Side-chain replacements in a minibinder against Marseilleviridae thioredoxin

The target was a thioredoxin from Marseilleviridae, with the sequence: MKRTPQPQQTQRRVPQELNDSNFAAAIRSNKFYVVDAWASWCGPCRNMLPKFDELTAACARKDVSFAKVHVADPACSRLKEALKISSLPTFIIFKDGVEVSRKSGGDEVKAMAAWIDQFIGKPQ

The starting design was a 90-residue minibinder: MSKKELLKAFEELEEMIEELGEEMGEANIDGPLLQNLFRFQMRVSREKNKLRGEHSEKMLKKYRKEYKKARKIVKKEVKKRKKEMKKAKQ

Here is the predicted structure of the unmutated complex.
Amino acid sequence: MKRTPQPQQTQRRVPQELNDSNFAAAIRSNKFYVVDAWASWCGPCRNMLPKFDELTAACARKDVSFAKVHVADPACSRLKEALKISSLPTFIIFKDGVEVSRKSGGDEVKAMAAWIDQFIGKPQ
Amino acid sequence: MSKKELLKAFEELEEMIEELGEEMGEANIDGPLLQNLFRFQMRVSREKNKLRGEHSEKMLKKYRKEYKKARKIVKKEVKKRKKEMKKAKQ
Repeated sequence: MKRTPQPQQTQRRVPQELNDSNFAAAIRSNKFYVVDAWASWCGPCRNMLPKFDELTAACARKDVSFAKVHVADPACSRLKEALKISSLPTFIIFKDGVEVSRKSGGDEVKAMAAWIDQFIGKPQ
Repeated sequence: MSKKELLKAFEELEEMIEELGEEMGEANIDGPLLQNLFRFQMRVSREKNKLRGEHSEKMLKKYRKEYKKARKIVKKEVKKRKKEMKKAKQ
């Protein structure tokens, strides 16, 4: 069996799961972070999960990371307050650990990609 | 109540709200009811994160009453949605 590659396996990026214990360190670990603040019992959030996975998988940029935060989980109790999440879903872009934009509610993959591209710019 | 007892009580309330949310999600309920339940949990979480003695004890009593009301509303809506799903199947 050939091993050099399972390129689709090694190329398939998935969003990182974050909570109170690891968010601060994670956000500082890359130039850009795109965060999906969601809850498992939120229908519109669940509809966006595969679209967010698609956005993650399609992004070739090494300086952009994608993460999701289950804000109704008690493990995210401080984080959801710190991020001031007031509706579901909420998507947030961080640059150098600082929020630069947020978007309330879901959208089509193309619209979400355009919004993200607006803030991450050209590869450095 | 001690600070440790208050913390545990608020954690339990957060979990109860999460469980109620899961029932709502299983019934595909969204819109204002979903957002209001989330915002209620946010208020509970915010008080848990601050824990201010007698103030927090008073808020815990208030939120337990609010939880009982939210539970009635969610349970009623879940029952309604299950009937709708059954009719759509026919």

All structures and effects on binding were computed, and none was measured.

The first mutant, Q35L/F38W, gave a large predicted loss of binding. In the binder's second helix, Gln35 had rested against target Ser87 and hydrogen-bonded to the backbone of Leu88, while Phe38 sat among target Trp41, Val71, Ile85, Ser86 and Leu88. The mutant could not be placed reliably on the target. A leucine side chain cannot make that hydrogen bond, and tryptophan may have been too bulky, but the two effects could not be separated.

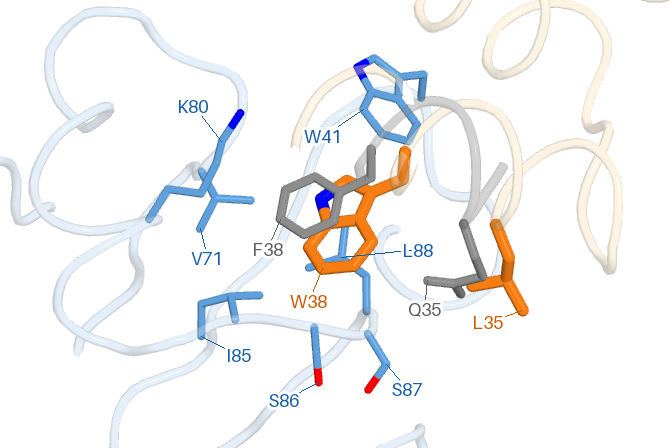
Q35L/F38W near target Trp41, Val71 and Ile85 to Leu88, with old side chains in gray, new ones in orange and target residues in blue. Here and below, any dashes link polar atoms that lie close in one sampled model; the discussion ignores those that don't recur across predictions.

Q41E, also in the second helix, was predicted to boost binding and became the working design. Binder Gln41 had hydrogen-bonded to target Lys80 and the backbone of Ala72, whereas the glutamate only grazed target Trp41 and Lys80. Binder Phe38 gained contact with target Ser87, and binder Glu14 lost its hydrogen bond to target Ser77. A negative charge near Lys80 may have helped, though the contacts alone did not explain the gain.

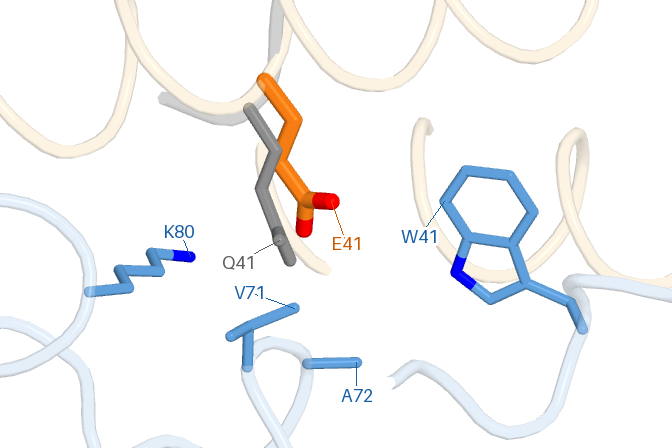
Q41E with target Trp41, Val71, Ala72 and Lys80.

E18I, in the first helix, left predicted binding about the same and was not kept. Binder Glu18 had hydrogen-bonded to target Trp41 and lain against Ala72, and isoleucine hardly reached either. Target Lys80 exchanged a hydrogen bond with binder Ser45 for salt bridges with binder Glu14 and Glu41, which perhaps offset the missing contacts.

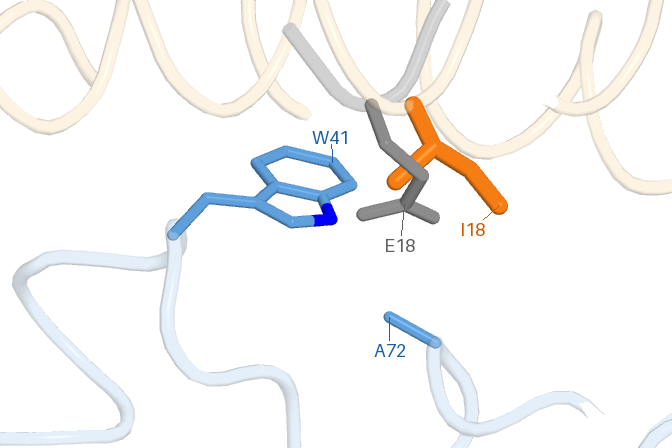
E18I beside target Trp41 and Ala72.

L34P/M42A/N49A brought a large predicted loss. Along the second helix, Leu34 had touched target Trp41, Cys42 and Leu88, Met42 had leaned on target Lys80, and Asn49 had hydrogen-bonded to target Ser77 and Glu81. No dependable model of the complex emerged. Proline tends to disrupt a helix and alanine offers little reach, so any of the replacements could have contributed.

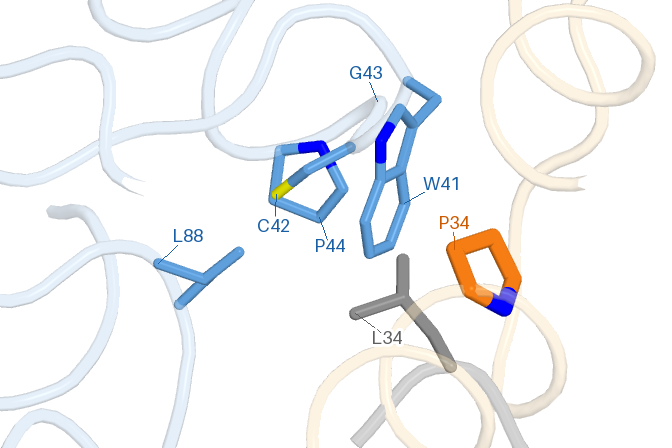
L34P with target Trp41 to Pro44 and Leu88.

E22F/S45W/N49W was predicted to diminish binding sharply. Binder Phe22 met target Ser40 and Trp41, where glutamate had made little contact. Binder Trp45 spread over target Ser77, Lys80 and Glu81, and binder Trp49 touched target Arg78. However, the hydrogen bonds from binder Ser45 and Asn49 disappeared, as did the one from binder Glu18 to target Trp41. Covering a polar, charged target helix with large rings was probably a poor exchange for those bonds.

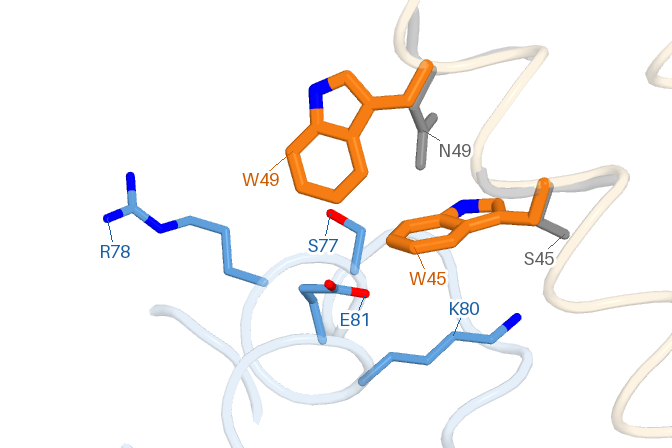
S45W/N49W against target Ser77, Arg78, Lys80 and Glu81, with the old binder superimposed on the new pose.

For F38I/R39V, the predicted loss was large. Binder Phe38 had contacted target Val71 and the loop from Ile85 to Leu88, and binder Arg39 had hydrogen-bonded to that loop's backbone at Ser86. The mutant's position on the target was uncertain. Both new side chains were shorter and branched near the backbone, so they may have reached the loop poorly or made the helix less stable.

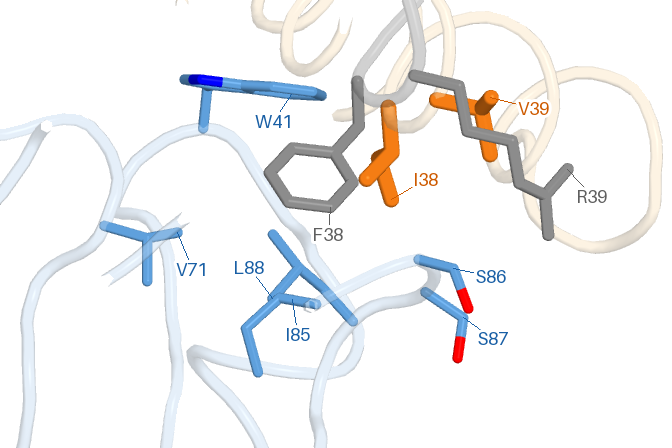
F38I/R39V near target Trp41, Val71 and Ile85 to Leu88.

E18W/N49H produced a predicted gain, and both replacements joined Q41E in the working design. Binder Trp18 kept the contact with target Ala72 but lacked glutamate's hydrogen bond to target Trp41. Binder His49 retained asparagine's bonds to target Ser77 and Glu81 and its contact with Arg78, while fitting more closely against Ser77 and Glu81. Binder Glu14 and Glu41 also formed salt bridges with target Lys80. Histidine plausibly suited this polar helix by adding surface while still hydrogen-bonding, although it was not tested alone.

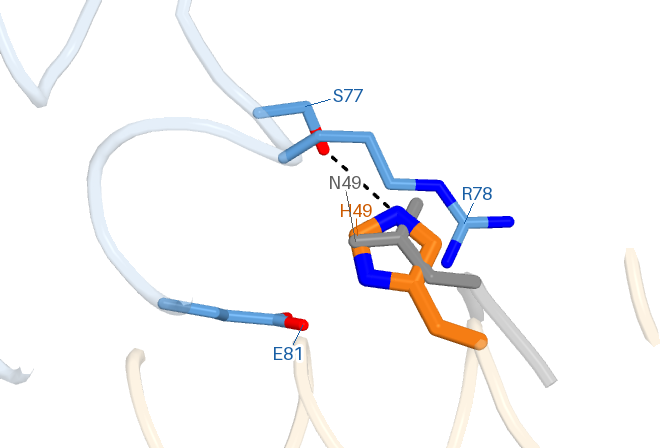
N49H with target Ser77, Arg78 and Glu81.

E41Q, a return to the starting residue, was predicted to diminish binding greatly. Binder Glu41 had been paired with target Lys80 in a salt bridge, and with the neutral amide no reliable complex was obtained. Because the two side chains are nearly the same size, the result suggested that charge mattered here, in agreement with the earlier Q41E mutant.

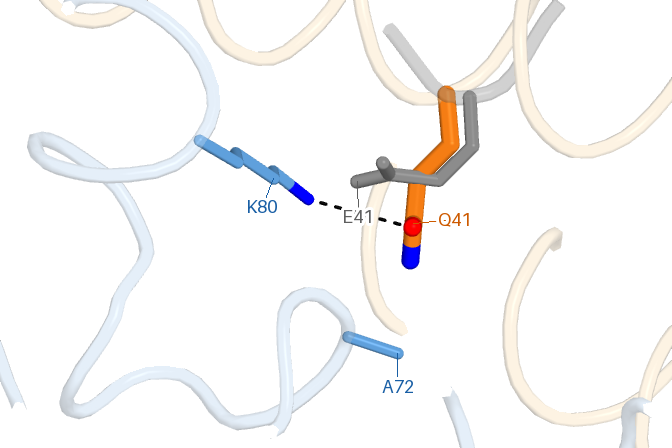
E41Q beside target Ala72 and Lys80.

W18E/N28F/E41Q led to a large predicted loss. Binder Glu18 recovered its hydrogen bond to target Trp41. In the binder's loop, Asn28 had only brushed target Arg46, and phenylalanine found no lasting partner. Binder Gln41 made only faint contacts, and target Lys80 lost its salt bridges to binder positions 14 and 41. Given its effect alone, E41Q could have accounted for the outcome.

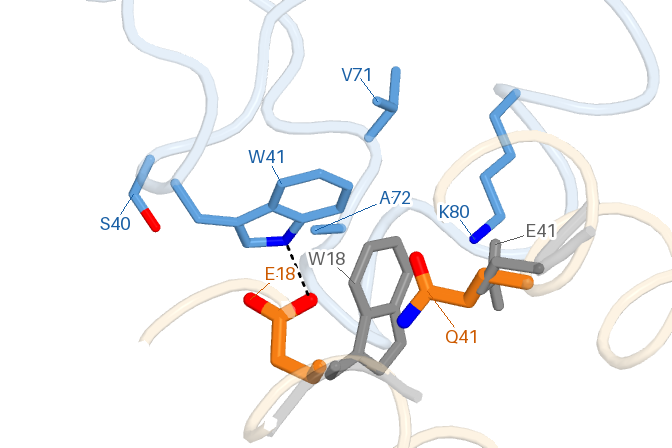
W18E/E41Q with target Ser40, Trp41, Val71, Ala72 and Lys80.

With G21W, in the first helix, predicted binding fell steeply. Binder Gly21 had been just within reach of target Trp41, and the tryptophan mutant had no trustworthy bound arrangement. The space beside the target's ring may have been too tight to take another tryptophan comfortably.

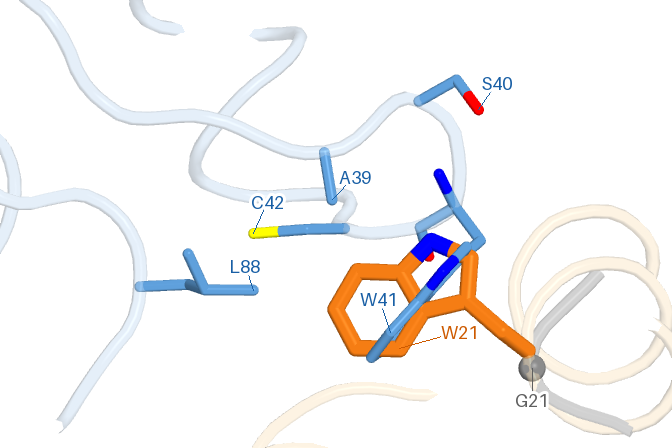
G21W superimposed on the earlier design's pose, near target Ala39 to Cys42 and Leu88.

F38V on its own caused a large predicted loss. Valine still touched target Trp41, Ser87 and Leu88, but no longer reached Val71, Ile85 or Ser86 as phenylalanine had. Farther along the binder helix, Ser45 and Arg46 lost hydrogen bonds to target Glu81, and Lys48 lost its bond to target Ser77. The phenyl ring seemed both to fill this largely hydrophobic site and to help seat the rest of the helix.

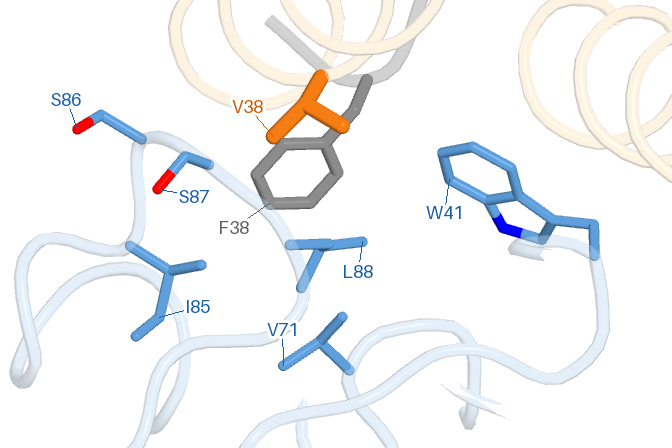
F38V among target Trp41, Val71 and Ile85 to Leu88.

W18Y/G21W/S45N was predicted to diminish binding. Binder Tyr18 had less contact with target Ala72 than tryptophan had, while binder Trp21 now lay against target Trp41 and Ala72. At binder position 45, a hydrogen bond to the backbone of target Ser77 replaced the one to Glu81. Other hydrogen bonds appeared, but binder Glu14, Lys48 and His49 lost their polar links to target Lys80, Ser77 and Glu81, respectively. The loss was milder than with G21W alone, perhaps because a smaller residue at position 18 left more room.

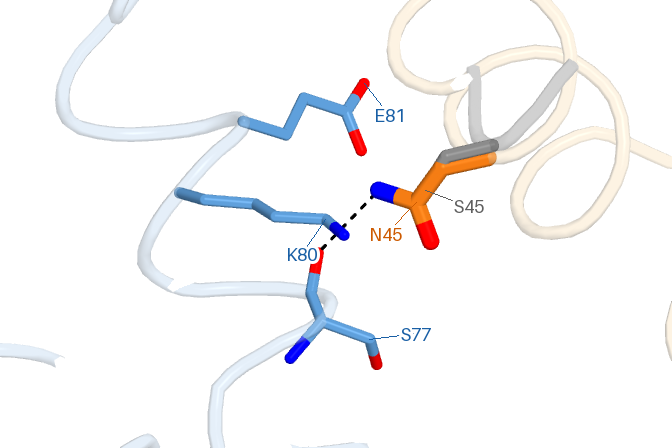
S45N with target Ser77, Lys80 and Glu81.

The L34M/R39I/R46K mutant showed a large predicted loss. Binder Met34 kept leucine's contacts with target Trp41 and Cys42 but missed Leu88. Binder Ile39 touched target Ser86 without arginine's hydrogen bond to its backbone. Binder Lys46 stayed against target Glu81, although positions 45 and 46 no longer hydrogen-bonded to it. The missing polar bonds were a plausible cause, but no single replacement could be blamed.

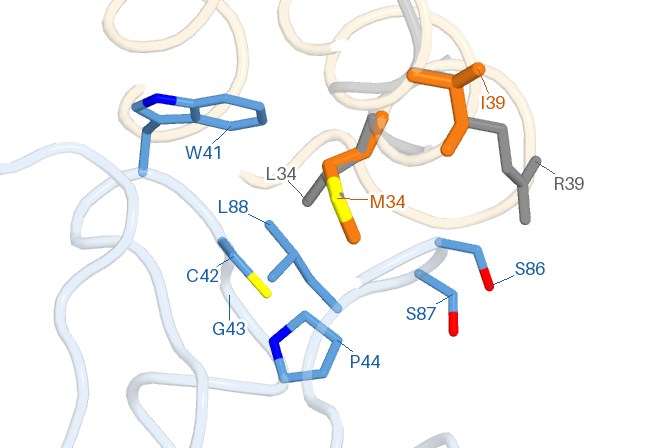
L34M/R39I near target Trp41 to Pro44 and Ser86 to Leu88.

W18E/G21L/D30N was predicted to boost binding and became the working design, retaining Glu41 and His49. Binder Glu18 traded tryptophan's contact with target Ala72 for a hydrogen bond and close contact with target Trp41, and binder Leu21 settled against that same residue, which glycine had scarcely touched. In the binder's loop, Asn30 kept aspartate's contact with target Pro44 and added a hydrogen bond to the backbone of Gly43. Better enclosure of Trp41 and the new loop bond may together have explained the gain. It came even though binder Glu41 lost its salt bridge and binder Met42 and Ser45 let go of target Glu81.

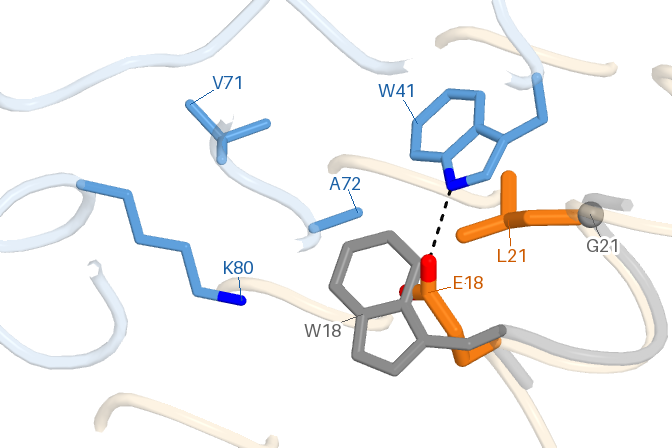
W18E/G21L with target Trp41, Val71, Ala72 and Lys80.

L21M resulted in a predicted loss. Methionine contacted target Trp41 as leucine had, but binder Leu34 parted from target Cys42, and the salt bridge to target Lys80 shifted from binder Glu14 to Glu41. Leucine's branched, less flexible side chain may have fitted better, since the contact at position 21 did not itself distinguish them.

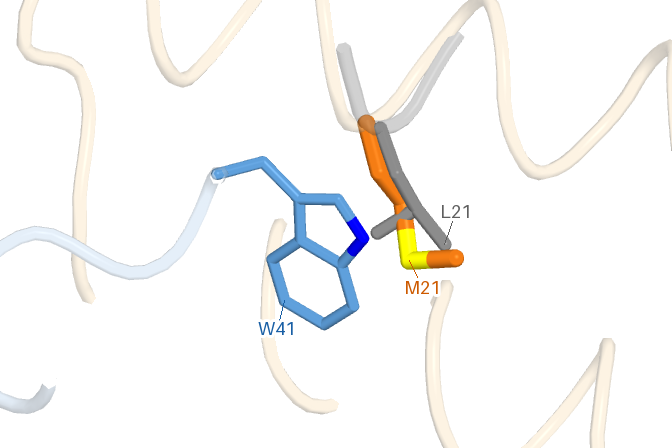
L21M beside target Trp41.

Q35L, this time alone, was predicted to diminish binding. Leucine preserved the contact with target Ser87 but gave up glutamine's hydrogen bond to the backbone of Leu88. Binder Phe38 also lost contact with target Ser87, binder Leu34 with target Cys42, and binder Glu14 lost its salt bridge. The glutamine's bond probably helped hold the helix in register with the target loop.

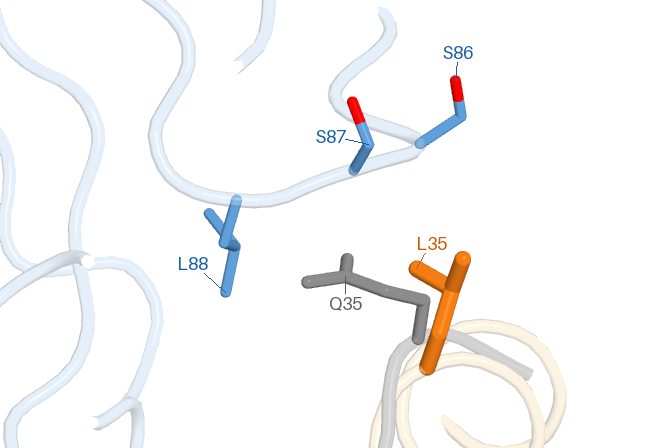
Q35L with target Ser86, Ser87 and Leu88.

The best design overall carried G21L/D30N/Q41E/N49H, with position 18 back at its original glutamate. It showed a large predicted gain over the start, and its interface was modelled with confidence.

Its sequence was: MSKKELLKAFEELEEMIEELLEEMGEANINGPLLQNLFRFEMRVSREKHKLRGEHSEKMLKKYRKEYKKARKIVKKEVKKRKKEMKKAKQ

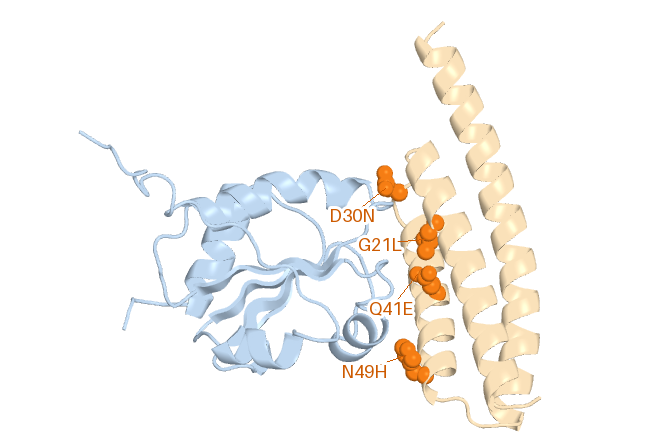
The whole final complex, with the target in pale blue, the binder in pale orange and side chains that differ from the start as orange spheres.

Taken together, the predictions favored a closely fitted hydrophobic center around target Trp41, Val71 and the loop from Ile85 to Leu88. Binder Phe38 spanned this site, while Leu21 and Leu34 lay against target Trp41 and binder Glu18 hydrogen-bonded to it. The evidence was clearest for phenylalanine over valine at position 38 and leucine over methionine at position 21, whereas position 18 was more tolerant. Around this center, the favored side chains could hydrogen-bond to the target's backbone: binder Gln35 to Leu88, Arg39 to Ser86 and Asn30 to Gly43. Of these, only Gln35 was tested by a single replacement.

Toward the target helix bearing Ser77, Arg78, Lys80 and Glu81, the predictions favored mostly polar partners. These included glutamate at binder position 41, even without a persistent salt bridge, and histidine at position 49, supported in the final model by binder Glu14, Met42, Arg46 and Lys48. They argued against shrinking binder Phe38, neutralizing Glu41, putting tryptophan at position 21 or trading Gln35 for leucine. With less certainty, because the replacements came in groups, they also disfavored proline in the second helix, short hydrophobic residues at position 39 and tryptophans facing the target's charged helix.